This note concerns a nanobody directed at a LuxR C-terminal-related transcriptional regulator from Neptuniibacter sp.; the sequence shown may be a single domain of the protein.

Target sequence: MPSKKVDQLTERQKTVLEGIVQGKSFYVIGCDLGISEAGVRDHMDRIYKRIGVNNRTAAAVAYLKHLNPGMKTRAIGM

Starting binder sequence: QVQLVESGGGSVQAGGSLRLSCAASGTTLNRKIVGWFRQAPGKEREGVAALNERLGVTYYADSVKGRFTVSLDNAKNTVYLQMNSLKPEDTALYYCAARKPTAYPFLDPEGYAYWGQGTQVTVSA

Here is the predicted structure of the unmutated complex.
């Protein structure tokens, strides 16, 4: 479960995910962290591999589920 | 500038249904977290349901899971709370509220910056 693997992320990686939850672009997240947009993309690629997801929405949802047990995703297939 | 206006409250018998509406102006709800809260006489305000539409996630209080559904109509900038299988203990003044989309707990009223005036729901036995 991706949300169970969030504890394996670094504090920097969690900070990147917080920006995604807030709806920030990679450019804005890079500005906030003092790194390039490409640097943010590199962080995201490592996050994807670490927690087993393939896009930023899934990563943000996994992060939120970790912090808010019992959260539901609207059913895909409804 | 931001205004939230609830409607749809009323009186129903136990087992009945109501749909609450919350129309927003001065902000767009699809980029915020929207929550429904309630307060019964003599009790503290409690979170009922919350929605982050952009991420497609919801959070419900245990007491309402399976009975209540929160949704957003983007075109009308209006959030709804569909309340089914109502019980007398659901009687309360219901508020909609909105906040920045952060990871802060969804049902904690301290996280919400904008509030409606409330609509009364009364469920008789």

Residues are numbered sequentially along each chain, not by an antibody scheme. Every statement here about structure or binding comes from computation; nothing has been measured.

The site poses a mixed chemical problem. Target helices offer a greasy surface that includes V21, A60, V61 and L64, with the polar or charged residues E18 and Q22 nearby. Beside them runs a loop, N68 to R74, that combines an exposed methionine (M71) with two positive charges (K72 and R74). A binder must bury the first surface without neglecting the polar needs of the second.

In the starting model, the binder's CDR2 lies along the loop and reaches the helices. E53 forms a salt bridge with target R74, the R54 side chain hydrogen-bonds to the backbone of I20 and V21, and G56 and T58 pair backbone to backbone with R74 and K72. L55, V57 and Y59 supply packing. From CDR3, P101 and T102 rest on Q22, the backbone of A103 hydrogen-bonds to E18, and F106 covers L64, N68 and M71. Each round below is compared with the current lead, which at the outset is this starting design.

## Round 1: V57D

The V57D mutant is predicted to bind the target far less avidly than the current lead. V57, in CDR2, packs on target V61 and M71. With aspartate there, the model settles on no credible placement, so no new contacts can be read. A likely reason is that a negative charge is poorly suited to a contact made with two hydrophobic side chains. The starting design remains the lead.

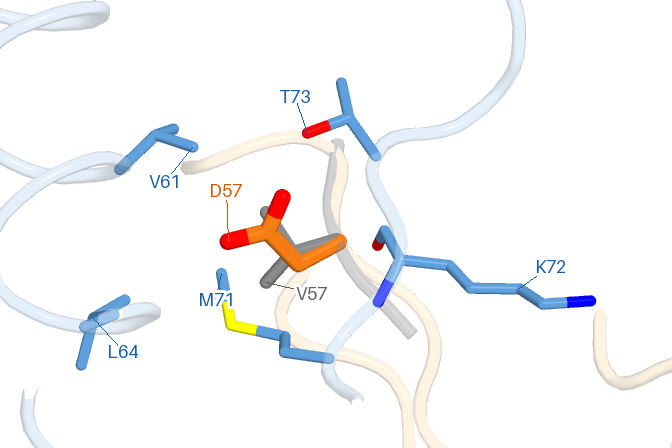
Close-up of V57D laid onto the earlier design's pose, with the old side chain in gray, the new one in orange and target residues V61, L64, M71, K72 and T73 in blue. Dashes in these pictures mark polar contacts in a single prediction; the text follows the consensus of the predictions, so the two can differ.

## Round 2: R54P

R54P, applied to this binder, is predicted to yield a much looser binder of the target. The CDR2 residue R54 uses its side chain to hydrogen-bond to the backbone of target I20 and V21. Proline has no polar side chain with which to replace those bonds, which may explain the loss, although the variant's pose is too uncertain to show what takes their place. The lead is unchanged.

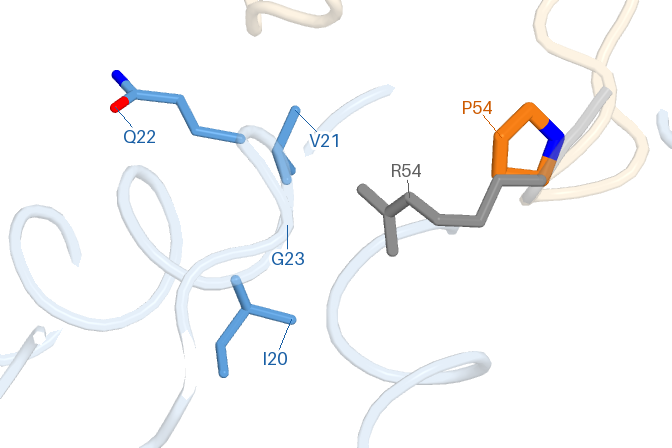
Close-up of R54P, with target residues I20, V21, Q22 and G23.

## Round 3: T58E

The T58E variant of this binder is modelled as stronger than the current lead. T58, in CDR2, pairs with target K72 through backbone alone. Glutamate keeps that pairing, and its side chain also packs on R74 and forms a salt bridge with it. The gain plausibly comes from placing a negative charge beside a positive one. E58 is carried forward, and the current lead is now the starting design with T58E.

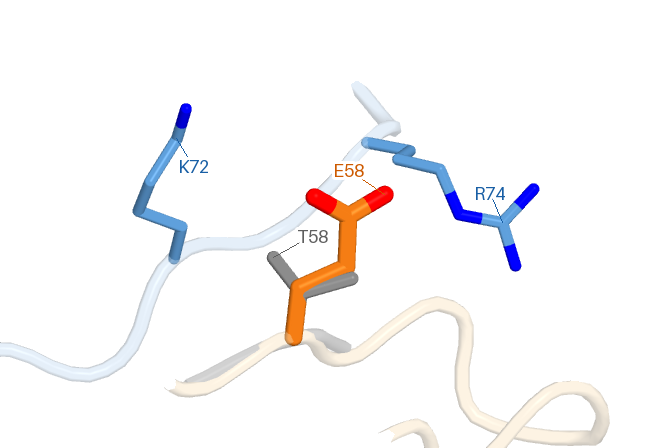
Close-up of T58E, with target residues K72 and R74.

## Round 4: F106I

Once F106I is introduced, the binder is predicted to become much weaker. F106, in CDR3, packs on target L64, N68 and M71. Isoleucine is also hydrophobic, but it is smaller and lacks the aromatic ring, so it may fill this contact less well. The model gives no dependable pose for the variant, and its actual contacts remain unknown. The T58E design stays in the lead.

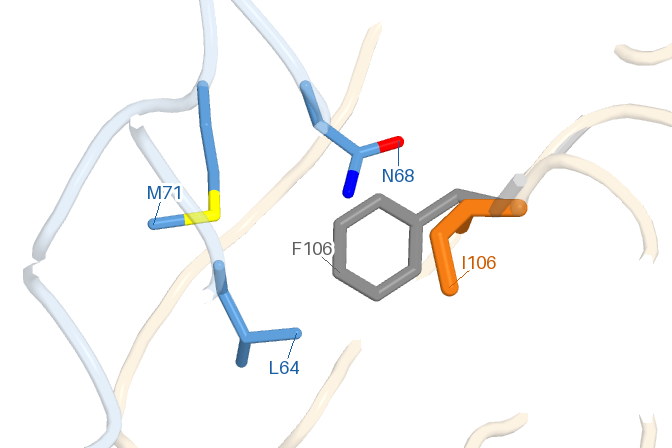
Close-up of F106I laid onto the earlier design's pose, with target residues L64, N68 and M71.

## Round 5: F106L

F106L, binder against the target: a large predicted regression from the current lead. Here a pose is available. L106 still packs on target L64 and N68, and its backbone gains a hydrogen bond to N68, but the contact with M71 disappears. Elsewhere in CDR3, T102 no longer packs on Q22. As with isoleucine, the smaller, non-aromatic side chain is a reasonable explanation. F106 is retained.

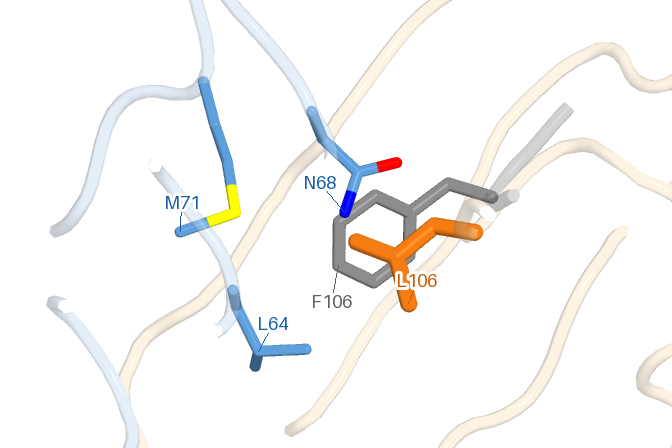
Close-up of F106L, with target residues L64, N68 and M71.

## Round 6: P101I

The effect of P101I on predicted binding is negative. P101, in CDR3, packs on target Q22, whereas I101 holds no lasting contact with the target. Two contacts appear nearby: T102 packs on V21, and the F106 backbone hydrogen-bonds to N68. They do not offset the predicted loss. One possible reason is that a bulkier aliphatic side chain is not easily accommodated beside polar Q22. The lead keeps P101.

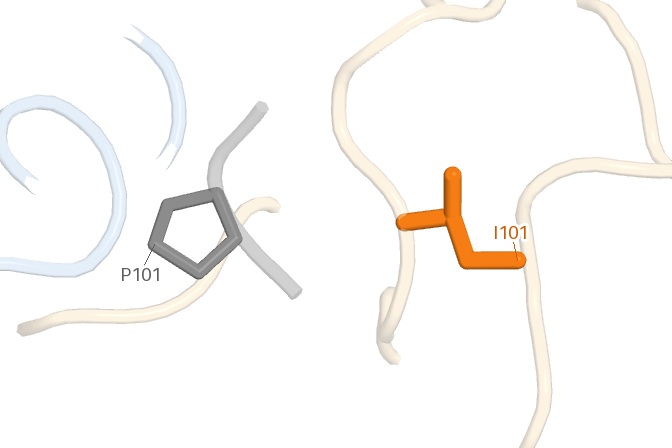
Close-up of P101I, with the old binder laid onto the new pose and no target residue close enough to be drawn.

## Round 7: P105R

The P105R mutant is expected to bind the target far less avidly than the current lead. In CDR3, P105 makes only marginal contact with target N68. The new arginine side chain hydrogen-bonds to the backbone of L67, and the F106 backbone gains a hydrogen bond to N68, while T102 loses its packing on Q22. On balance these contacts do not account for so large a drop, and the cause is left open. P105 stays.

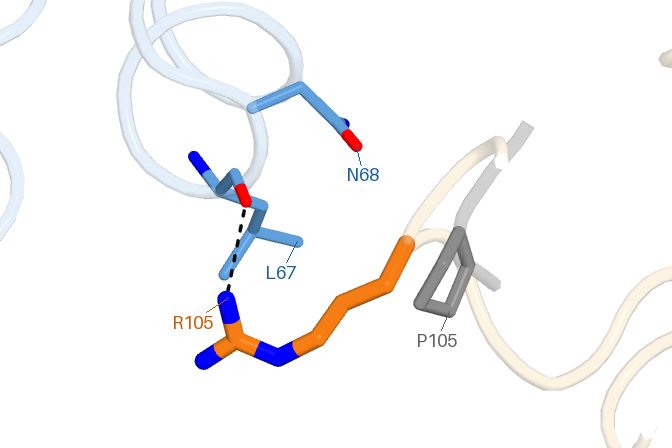
Close-up of P105R, with target residues L67 and N68.

## Round 8: P101L

P101L, applied to this binder, is predicted to yield a looser binder of the target. The CDR3 proline's packing on target Q22 is lost, and L101 finds no stable partner of its own. The F106 backbone again gains a hydrogen bond to N68. Leucine, like isoleucine, is a bulkier aliphatic residue than proline, so the same tentative explanation applies. The T58E design is still the lead.

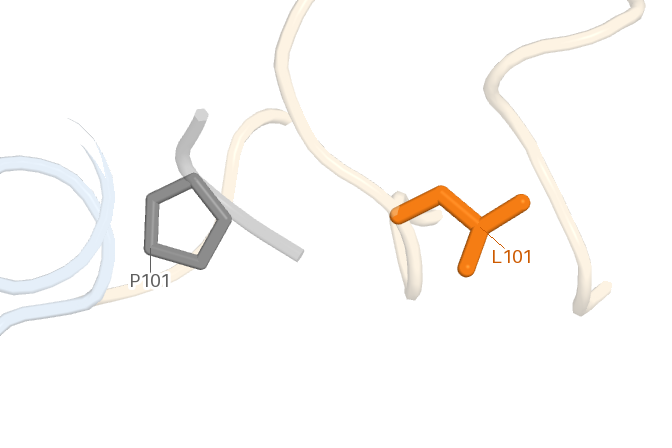
Close-up of P101L, with the old binder laid onto the new pose and no target residue close enough to be drawn.

## Round 9: R54Y

The R54Y variant of this binder is computed to be much weaker than the current lead. The R54 side chain's hydrogen bonds to the backbone of target I20 and V21 vanish, and Y54 makes no persistent contact in their place. Tyrosine is polar at its tip but carries no positive charge and has a quite different shape, which may be why it cannot stand in for arginine. R54 is kept.

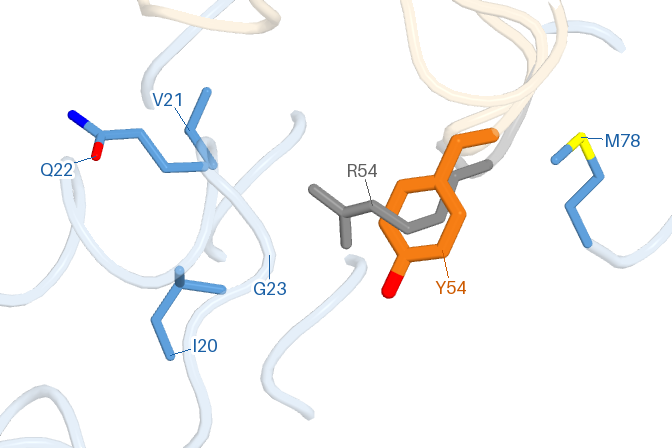
Close-up of R54Y, with target residues I20, V21, Q22, G23 and M78.

## Round 10: R54I

Once R54I is introduced, the binder is expected to become much weaker. Isoleucine cannot form the side-chain hydrogen bonds that R54 makes to the backbone of target I20 and V21, and this is the probable weakness. As with proline at this CDR2 position, the predicted pose is too unsure to reveal any replacement contacts. The lead does not change.

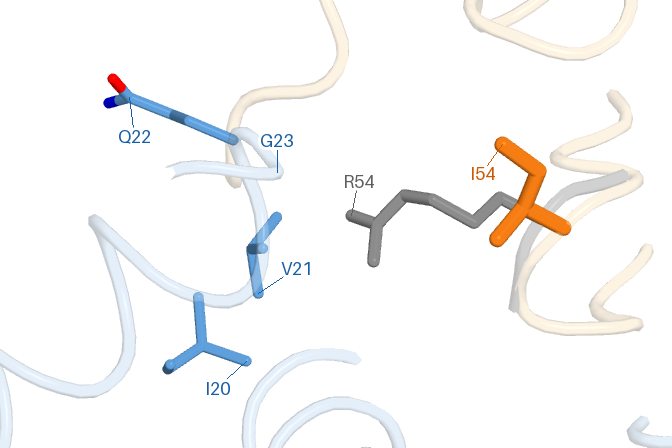
Close-up of R54I, with target residues I20, V21, Q22 and G23.

## Round 11: L55F

L55F, binder against the target: a large predicted regression from the current lead. L55, in CDR2, packs on target A60. F55 packs more widely, on V21, T57, A60 and L64, while A103 gains packing on Y63 and the F106 backbone a hydrogen bond to N68. However, the neighbouring R54 loses its hydrogen bonds to the backbone of both I20 and V21. The larger ring may gain its packing at the expense of R54. L55 remains in the lead.

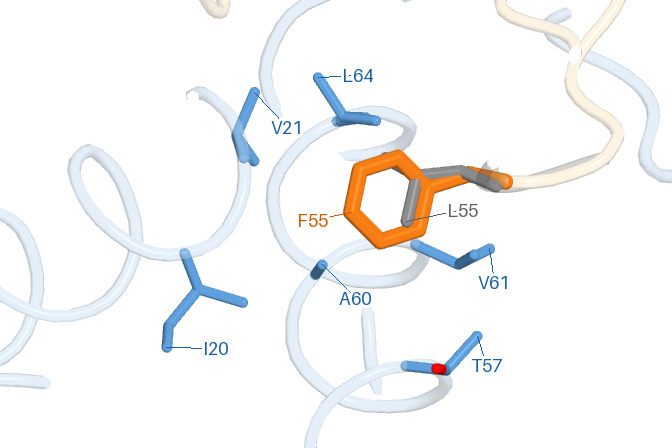
Close-up of L55F, with target residues I20, V21, T57, A60, V61 and L64.

## Round 12: Y59L

The effect of Y59L on predicted binding is positive. Y59, in CDR2, packs on target N68, G70 and M71, and its side chain hydrogen-bonds to the backbone of P69. L59 gives up that bond but keeps all the packing. A103 also gains packing on Y63, and the F106 backbone a hydrogen bond to N68; against this, R54 loses its bond to I20 and P101 its packing on Q22. Leucine's wholly nonpolar side chain may suit M71 better. The current lead now carries T58E/Y59L.

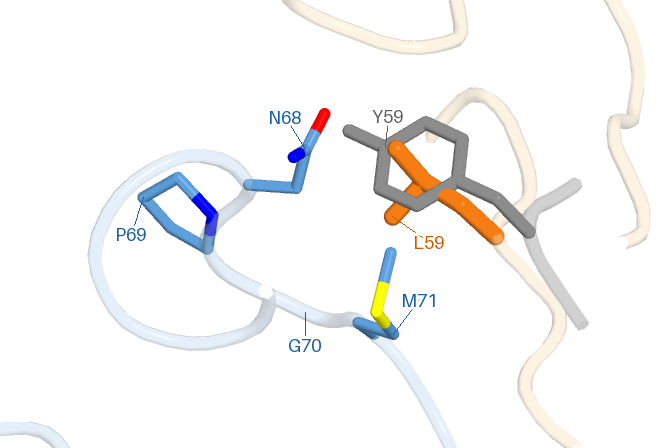
Close-up of Y59L, with target residues N68, P69, G70 and M71.

## Round 13: P105R

The P105R mutant, now tried in the T58E/Y59L background, is predicted to bind the target about as well as the current lead. R105 touches target N68 only marginally, as P105 does. Other contacts are exchanged: R54 regains I20, P101 regains Q22, and the A103 backbone bonds to N68, while E58 loses its salt bridge with R74, L59 its packing on N68, and T102 its packing on Q22. These shifts may roughly cancel. The lead keeps P105.

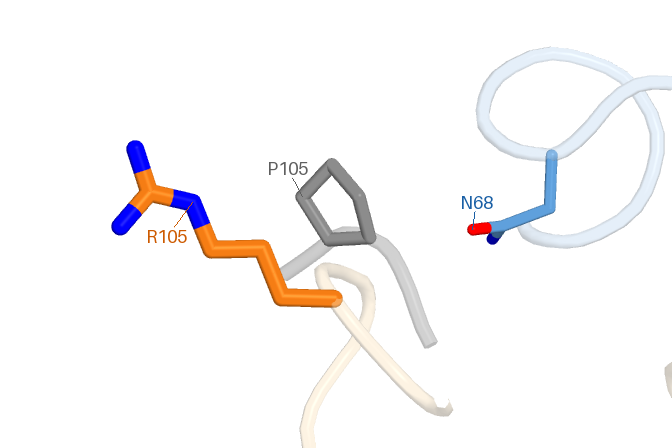
Close-up of P105R in the later background, with target residue N68.

## Round 14: P101I

P101I, applied to the T58E/Y59L binder, is modelled to yield a looser binder of the target. In this lead, P101 only grazes target V21 and Q22. I101 packs on V21, but T102 gives up its packing on Q22. A greasy contact is gained and a polar neighbour loses cover, which may be a poor trade here. The lead stays as it is.

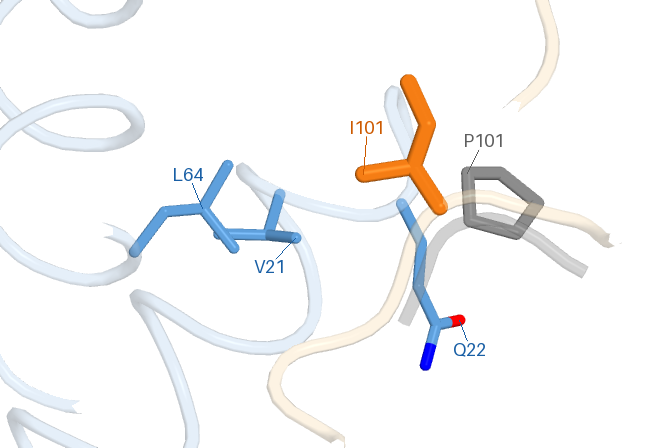
Close-up of P101I in the later background, with target residues V21, Q22 and L64.

## Round 15: P101T

The P101T variant of this binder is predicted to be no different from the current lead in binding. T101 packs on target V21, and T102 loses its packing on Q22, the same exchange seen with isoleucine. The listed contacts therefore do not separate the two variants; threonine's smaller, more polar side chain may simply be easier to tolerate. P101 is retained.

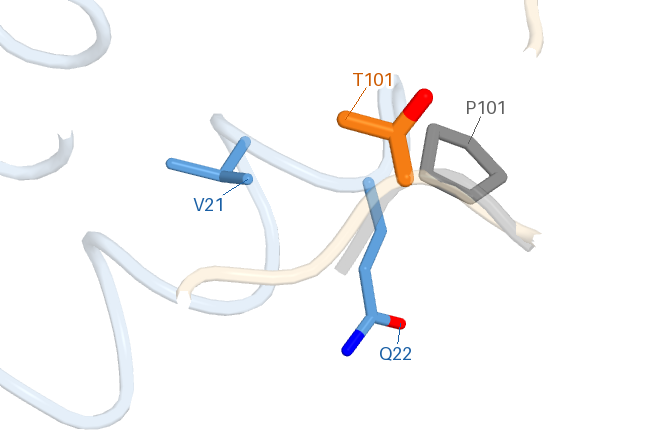
Close-up of P101T, with target residues V21 and Q22.

## Round 16: E58P

Once E58P is introduced, the binder is predicted to become much weaker. E58 pairs with target K72 through backbone and meets R74 through both packing and a salt bridge. Proline has no charge to offer R74 and is poorly suited to backbone pairing, so both roles are probably compromised. No trustworthy pose emerges to confirm this. E58 stays in the lead.

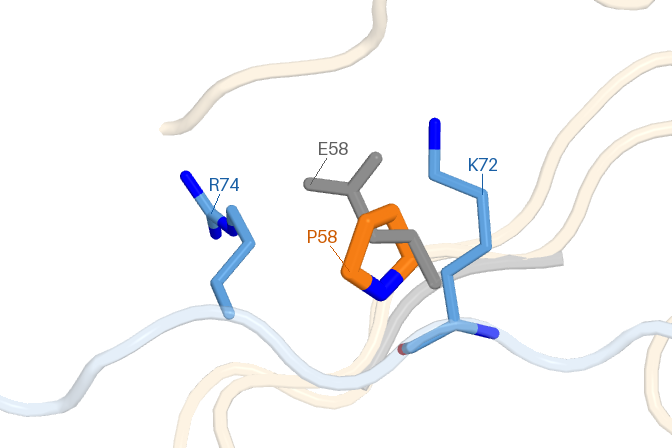
Close-up of E58P laid onto the earlier design's pose, with target residues K72 and R74.

## Round 17: A103G

A103G, binder against the target: a large predicted regression from the current lead. In CDR3, the A103 backbone hydrogen-bonds to target E18 and its side chain packs on Y63. G103 only brushes E18, Y63 and L67, and T102 leaves Q22. New polar contacts arise, from R31 to the backbone of G23, from R54 to the backbone of I20, and from R99 to E18 as a salt bridge, yet the prediction still falls. Glycine's lack of a side chain likely costs the packing on Y63. A103 is kept.

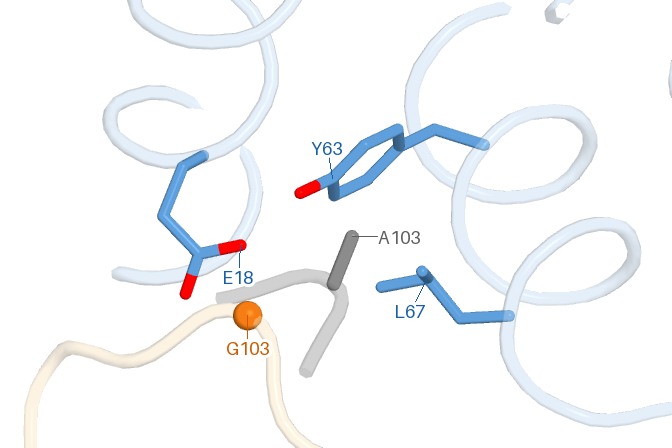
Close-up of A103G, with the old binder laid onto the new pose and target residues E18, Y63 and L67.

## Round 18: N52F

The effect of N52F on predicted binding is positive. N52, in CDR2, has no lasting contact with the target, whereas F52 packs on L64. In CDR3, P101 regains its packing on Q22 as T102 loses its own. The benefit plausibly comes from setting a large aromatic side chain against a hydrophobic residue that the asparagine leaves unused. F52 joins the lead.

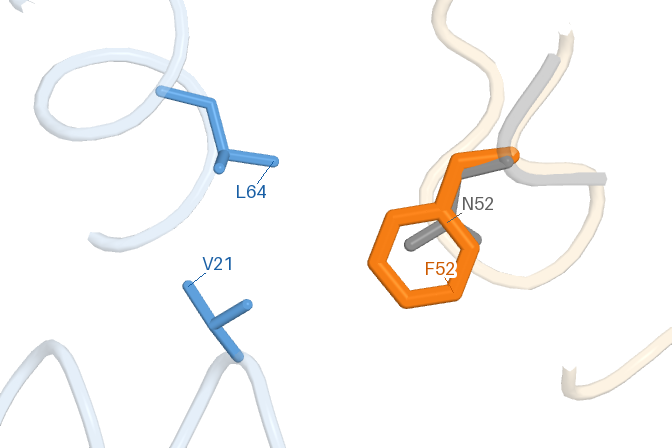
Close-up of N52F, with target residues V21 and L64.

## The final design

The last lead, N52F/T58E/Y59L, is the best design overall and is predicted to bind far more strongly than the starting binder. The model is confident of its interface.

Final binder sequence: QVQLVESGGGSVQAGGSLRLSCAASGTTLNRKIVGWFRQAPGKEREGVAALFERLGVELYADSVKGRFTVSLDNAKNTVYLQMNSLKPEDTALYYCAARKPTAYPFLDPEGYAYWGQGTQVTVSA

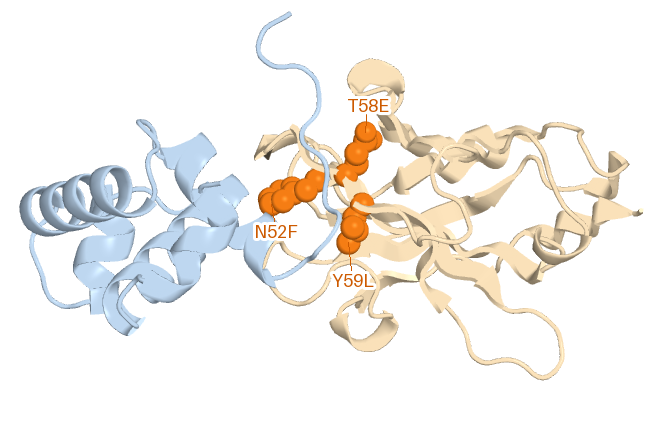
The whole final complex, with the target in pale blue, the binder in pale orange and the side chains that differ from the start as orange spheres.

## What this target wants from a binder

The predictions favor a CDR2 that is greasy where it meets the helices and M71, and negatively charged near R74. Position 54 needs arginine, whose side chain reaches the backbone of I20 and V21; proline, tyrosine and isoleucine all fare much worse. Position 57 favors a hydrophobic residue over aspartate, and position 59 favors leucine over tyrosine. Phenylalanine is favored at 52, where it covers L64, but not at 55, where the extra packing coincides with the loss of R54's bonds.

At 58, glutamate is preferred to threonine, and proline is to be avoided. The salt bridge with R74 is the likely reason, though the final model lists only the backbone pairing with K72 for E58. E53 also bridges to R74, but it is never varied, so its importance is untested.

In CDR3, position 106 needs the full aromatic bulk of phenylalanine, and position 103 needs at least alanine's small side chain. Position 101 tolerates proline or threonine but not the bulkier isoleucine or leucine. Arginine at 105 brings no benefit: it is strongly unfavorable in one background and neutral in another, a reminder that a substitution's predicted effect depends on the binder around it.